User: What surface of this BON domain-containing protein from Actinocrinis sp. does the antibody Fv cover?

Target: MNAISPTDDEIRRRVVDRVIDVGGEVLDVKVTRGAVRLRGRVGEPGEIALAGMLLRRVDGVDSVVAQFTLLDEVSEEPTRG

Starting Fv: VH: QVQLQQSGAELVKPGASVKLSCKASGYTFTSYFMYWVKQRPGQGLEWIGEIFPSNGTTNFNEKFKSKATLTVDKSSSTAYMQLSSLTSEDSAVYYCTRGRRSDYWGQGTLVTVSA VL: DIQMTQSPASLSVSVGETVTITCRASENVYIQLAWYQQKQGKSPQLLVYAVDILADGVPSRFSGSGSGTQYSLKINSLQSEDFGSYYCQHIGIRSSTFGGGTKLEIK

Reply: It covers a helix bearing R12, R13, D17 and D21, the turn at G23, and strands carrying E25, V26, L27 and R41. All structures and outcomes here are computed predictions, not measurements. Numbering is sequential along each chain, and residues without a chain label are the target's.

User: Take heavy-chain S31Y/F33T. The serine grazes D21 and the phenylalanine rests on G23.

Reply: The pair ranks lower than the starting design, our reference. No reliable binding arrangement emerges, so neither mutation can be singled out.

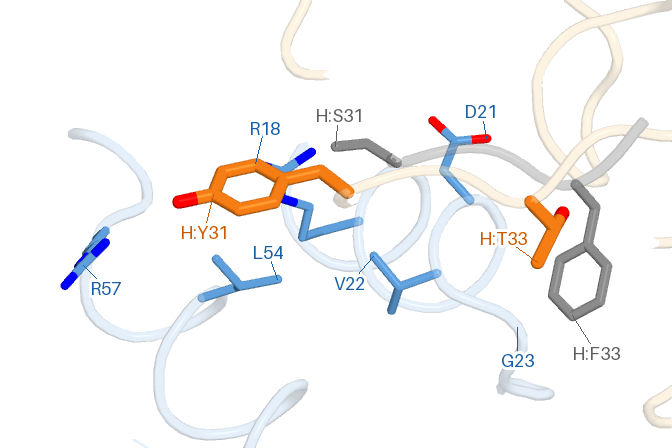
Heavy-chain S31Y/F33T near D21 and G23, with old side chains gray, new ones orange and target residues blue. Here and below, any dashes link polar atoms that lie close in one sampled model; the discussion ignores those that don't recur across predictions.

User: What about heavy-chain T57N/light-chain Q32N? The threonine has no lasting contact, while the glutamine touches E25 and hydrogen-bonds to the V26 backbone.

Reply: The ranking is about level, and the reference stays. The light-chain asparagine keeps only the E25 contact and the other makes none, so the V26 bond seems dispensable.

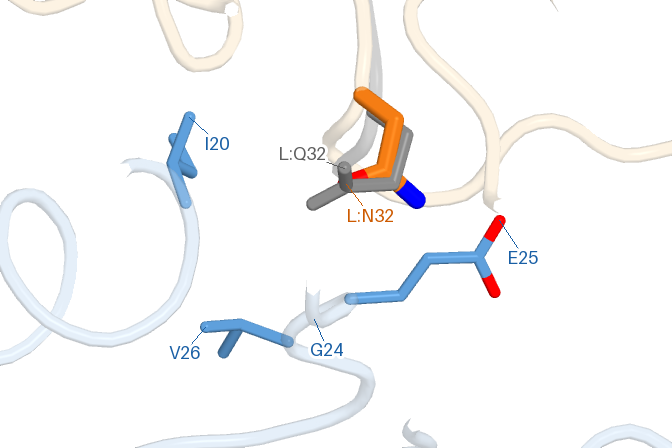
Light-chain Q32N near E25 and V26.

User: Next is light-chain Y49T/R94H. The framework tyrosine hydrogen-bonds to D17, and the arginine lies against L71.

Reply: The calculation disfavors it, and the binder's placement becomes uncertain. Either shorter side chain might fail to reach its partner.

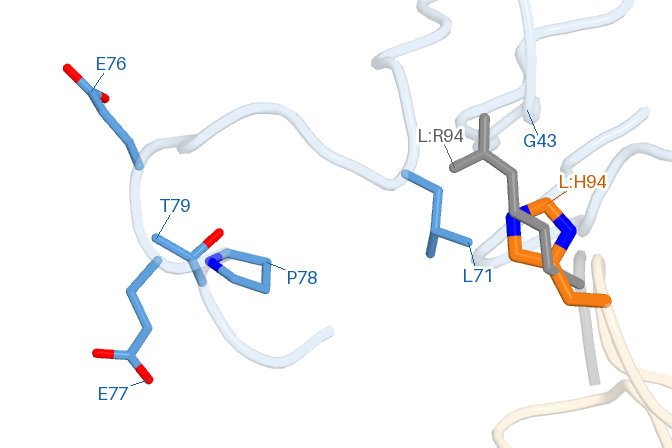
Light-chain R94H near G43 and L71.

User: And light-chain D52V/G92H? The aspartate forms a salt bridge with R12, and the glycine brushes E25.

Reply: It ranks lower, with no dependable model of the complex. Valine cannot pair with a charge, a possible cause that this step does not isolate.

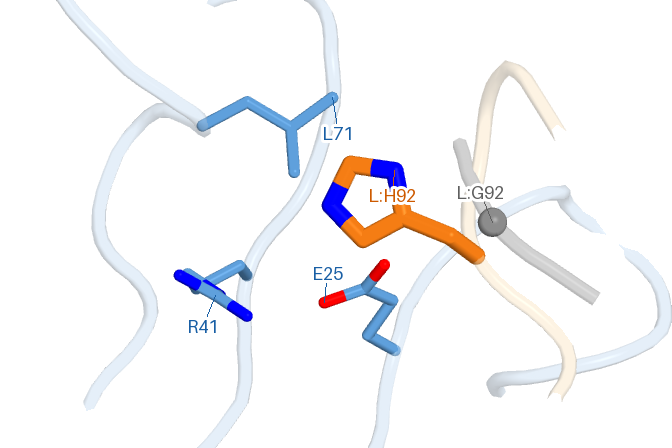
Light-chain G92H near E25, R41 and L71.

User: Light-chain D52L/I93V changes that same aspartate, plus an isoleucine that sits against E25, R41, V42 and L71 and bonds to E25 through its backbone.

Reply: This is disfavored, again without a trustworthy placement. Both designs lacking the aspartate fare poorly, suggesting that R12 needs its acidic partner, though each carries another mutation.

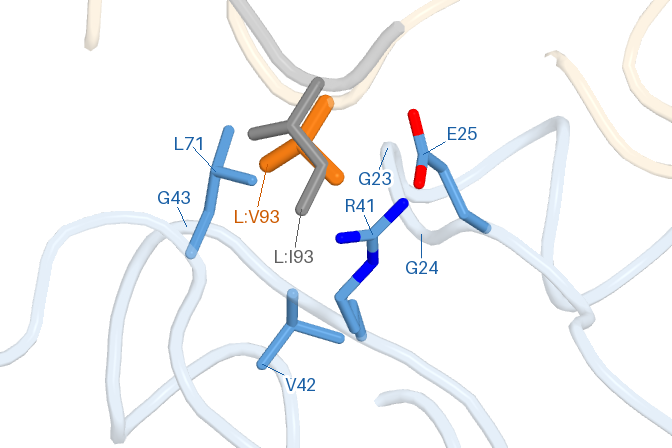
Light-chain I93V near E25, R41, V42 and L71.

User: How does light-chain I31M/G92H fare? The isoleucine touches V26, and the glycine only skims E25.

Reply: It ranks far higher and becomes the reference. The flexible methionine lies along V26, L27, D28 and V29, and its backbone hydrogen-bonds to that of V26. The histidine hydrogen-bonds to E25 and touches L71. Either or both may drive the gain, and the histidine's earlier setback now points more toward light-chain D52V.

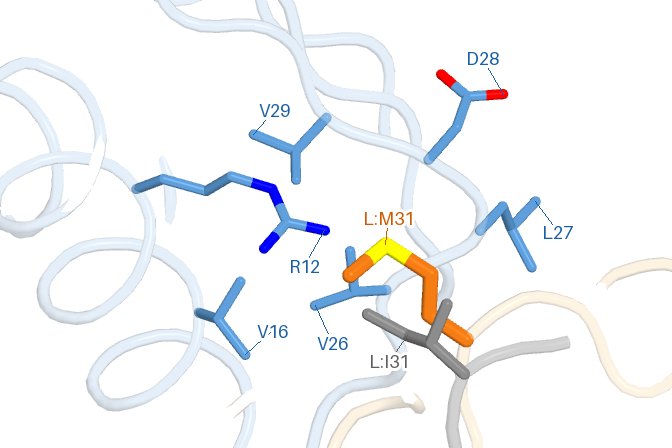
Light-chain I31M near V26, L27, D28 and V29.

User: Heavy-chain F52R replaces a CDR-H2 phenylalanine with no consistent target contact. What happens?

Reply: The calculation favors it, and it is carried forward. Arginine forms a salt bridge with E47 and a hydrogen bond to the V22 backbone. Its length and charge probably reach partners the ring cannot use.

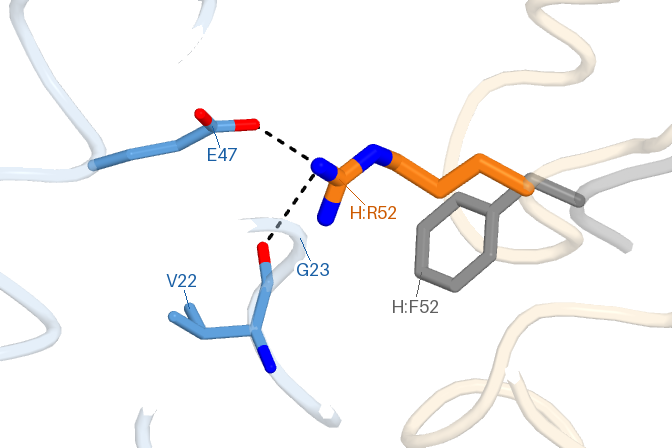
Heavy-chain F52R near V22 and E47.

User: Now light-chain A55I/R94N. The alanine makes no regular contact, while the arginine now bonds to the G43 backbone and pairs with E44 and E73.

Reply: This ranks below the reference. Isoleucine finds no partner and asparagine only grazes L71. Removing a positive charge from this acidic patch is the likelier cost.

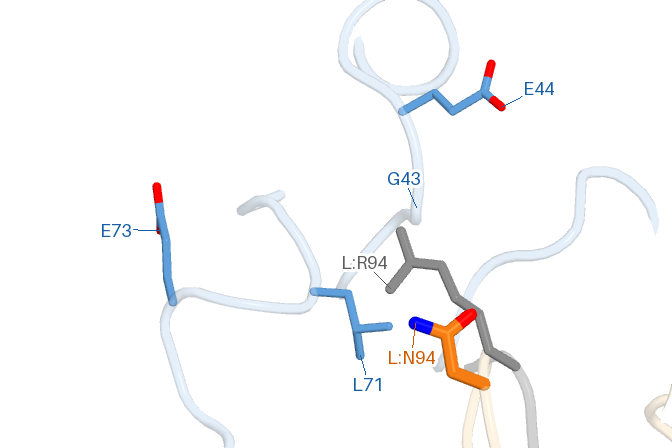
Light-chain R94N near G43, E44, L71 and E73.

User: In light-chain A50M/A55G, the first alanine just reaches V16 and the second has no stable contact. How do they do?

Reply: They are disfavored. Methionine touches V16, I20 and V26, but light-chain M31 loses its backbone bond and light-chain R94 its E44 salt bridge. Added bulk may shift the binder, or glycine may loosen the loop.

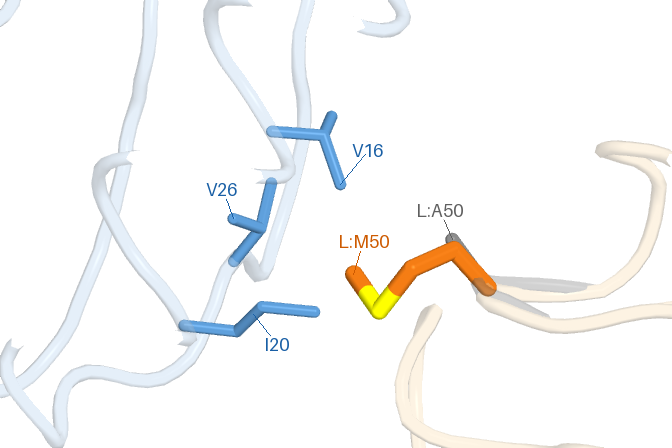
Light-chain A50M near V16, I20 and V26.

User: Consider heavy-chain R100Y/light-chain D56Q. The arginine hydrogen-bonds to the G23 backbone, and the aspartate pairs with R13.

Reply: The design ranks far lower. Tyrosine touches G23 without the bond, glutamine leaves R13, and heavy-chain R52 loses its bond to V22. Those polar losses plausibly explain the drop, but the mutations' shares are unknown.

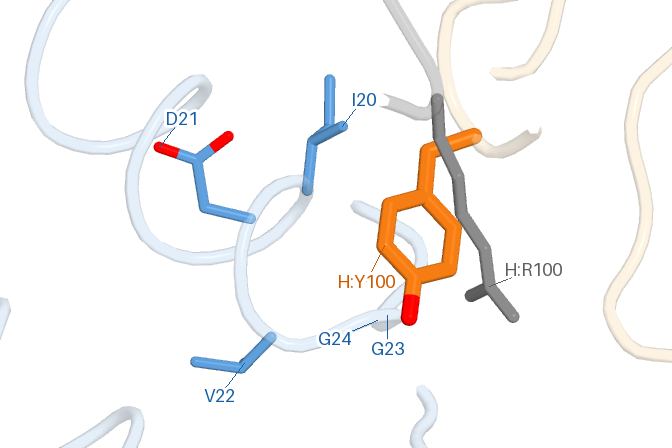
Heavy-chain R100Y near V22, G23 and G24.

User: What of light-chain Y30L alone? The tyrosine leans on L27.

Reply: It is strongly disfavored. Leucine still meets L27, yet light-chain M31 loses its backbone bond and light-chain R94 lets go of E44. The broad ring may help seat the light-chain loops.

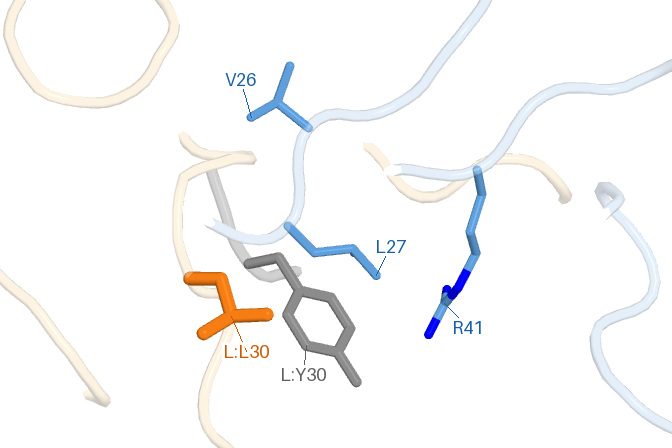
Light-chain Y30L near L27 and R41.

User: Light-chain Y30K/Q32N changes that tyrosine along with the glutamine contacting E25 and V26. Where does it land?

Reply: Below the reference. Lysine touches L27 and asparagine hydrogen-bonds to E25, but the same neighboring interactions vanish. The missing ring is again a likely cause.

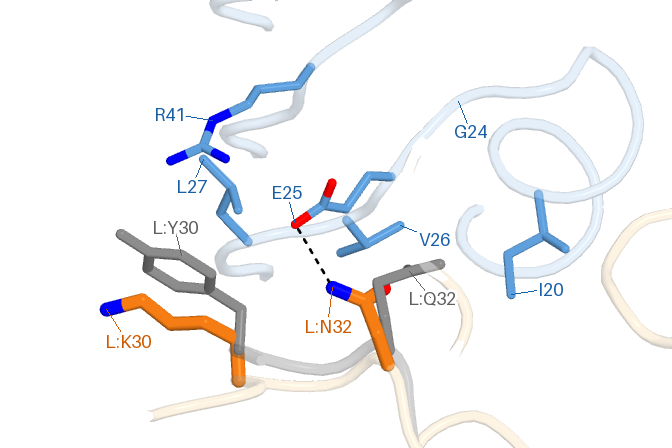
Light-chain Y30K/Q32N near E25, V26 and L27.

User: And light-chain Y30K by itself, replacing the ring on L27?

Reply: It ranks far lower, with L27 still contacted and those same losses. Neither a greasy nor a charged side chain replaces tyrosine, so its shape probably matters. The milder drop in the previous step suggests light-chain Q32N partly compensates.

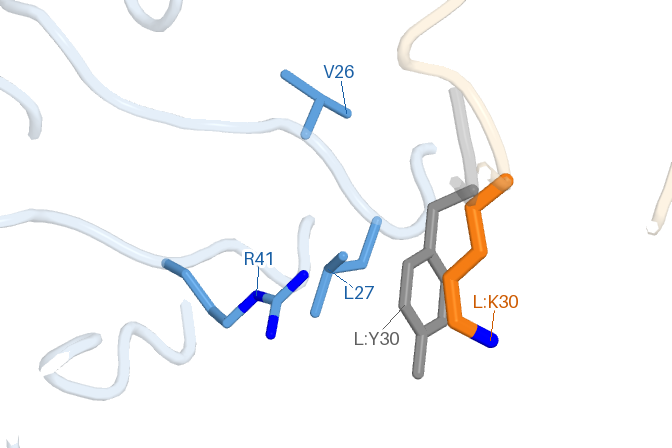
Light-chain Y30K near L27 and R41.

User: Try heavy-chain Y32R/light-chain Q32S. The tyrosine rests against D21, and the glutamine contacts E25 and the V26 backbone.

Reply: The pair ranks higher and takes over as the reference. Arginine adds a salt bridge with D21 and serine hydrogen-bonds to E25, so both plausibly suit their acidic neighbors. Light-chain M31's backbone bond and light-chain R94's E44 bridge disappear here too, so those losses alone cannot explain the earlier drops.

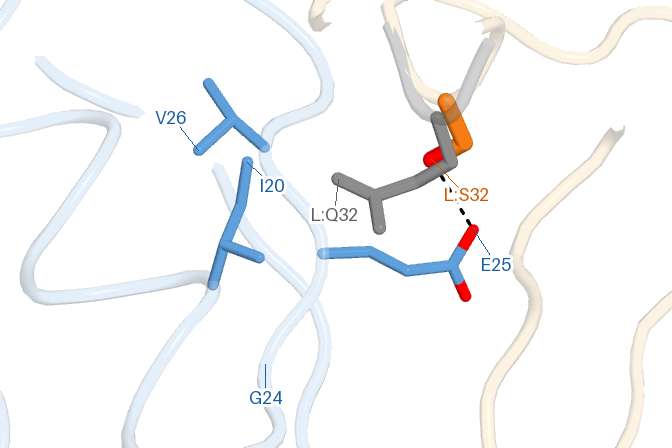
Light-chain Q32S near E25 and V26.

User: Heavy-chain R32K/light-chain S32T alters that new salt bridge to D21 and hydrogen bond to E25. How does it compare?

Reply: The calculation disfavors it. Lysine keeps the bridge, but threonine touches E25 without bonding, and light-chain H92 no longer presses against E25. The extra methyl may crowd the site, though lysine could also contribute.

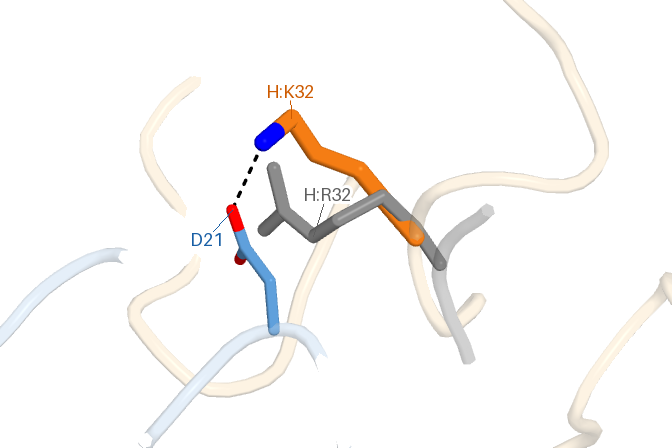
Heavy-chain R32K near D21.

User: And light-chain A50V, where the alanine makes glancing contact with V16?

Reply: It ranks lower. Valine sits against V16, while light-chain H92 eases away from E25 and light-chain R94 from E73. As with methionine, a larger side chain here seems to disturb the fit elsewhere.

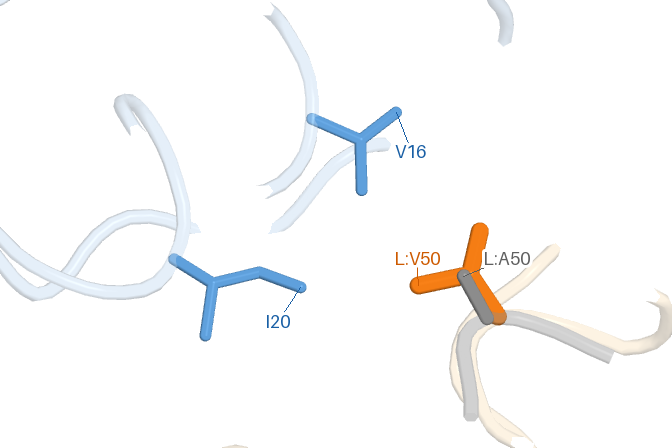
Light-chain A50V near V16 and I20.

User: Which design is best overall, and what does this target want?

Reply: The best combines heavy-chain Y32R/F52R with light-chain I31M/Q32S/G92H. It ranks far higher than the start, with a confidently predicted interface.

Final Fv: VH: QVQLQQSGAELVKPGASVKLSCKASGYTFTSRFMYWVKQRPGQGLEWIGEIRPSNGTTNFNEKFKSKATLTVDKSSSTAYMQLSSLTSEDSAVYYCTRGRRSDYWGQGTLVTVSA VL: DIQMTQSPASLSVSVGETVTITCRASENVYMSLAWYQQKQGKSPQLLVYAVDILADGVPSRFSGSGSGTQYSLKINSLQSEDFGSYYCQHIHIRSSTFGGGTKLEIK

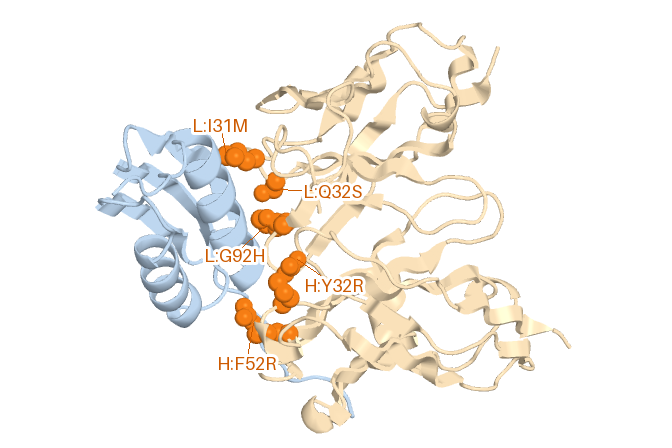
The final complex, with the target pale blue, the binder pale orange and side chains that differ from the start as orange spheres.

The predictions favor meeting the target's acids with arginines: heavy-chain R52 at E47, heavy-chain R32 at D21 and light-chain R94 near E73. Heavy-chain R101, never varied, pairs with D17 and D21. Heavy-chain R100 bonds to the G23 backbone and light-chain Y49 to D17, while R12 appears to want the acidic light-chain D52.

Along the strands, they favor aromatic light-chain Y30 at L27, flexible light-chain M31 over V26 to V29, hydrogen-bonding light-chain S32 and H92 at E25, and hydrophobic light-chain I93 by V42 and L71.

They argue against replacing light-chain Y30, enlarging light-chain A50 or removing paired charges. Only heavy-chain F52R and light-chain Y30L, Y30K and A50V appear as single mutations, so the other preferences are less certain.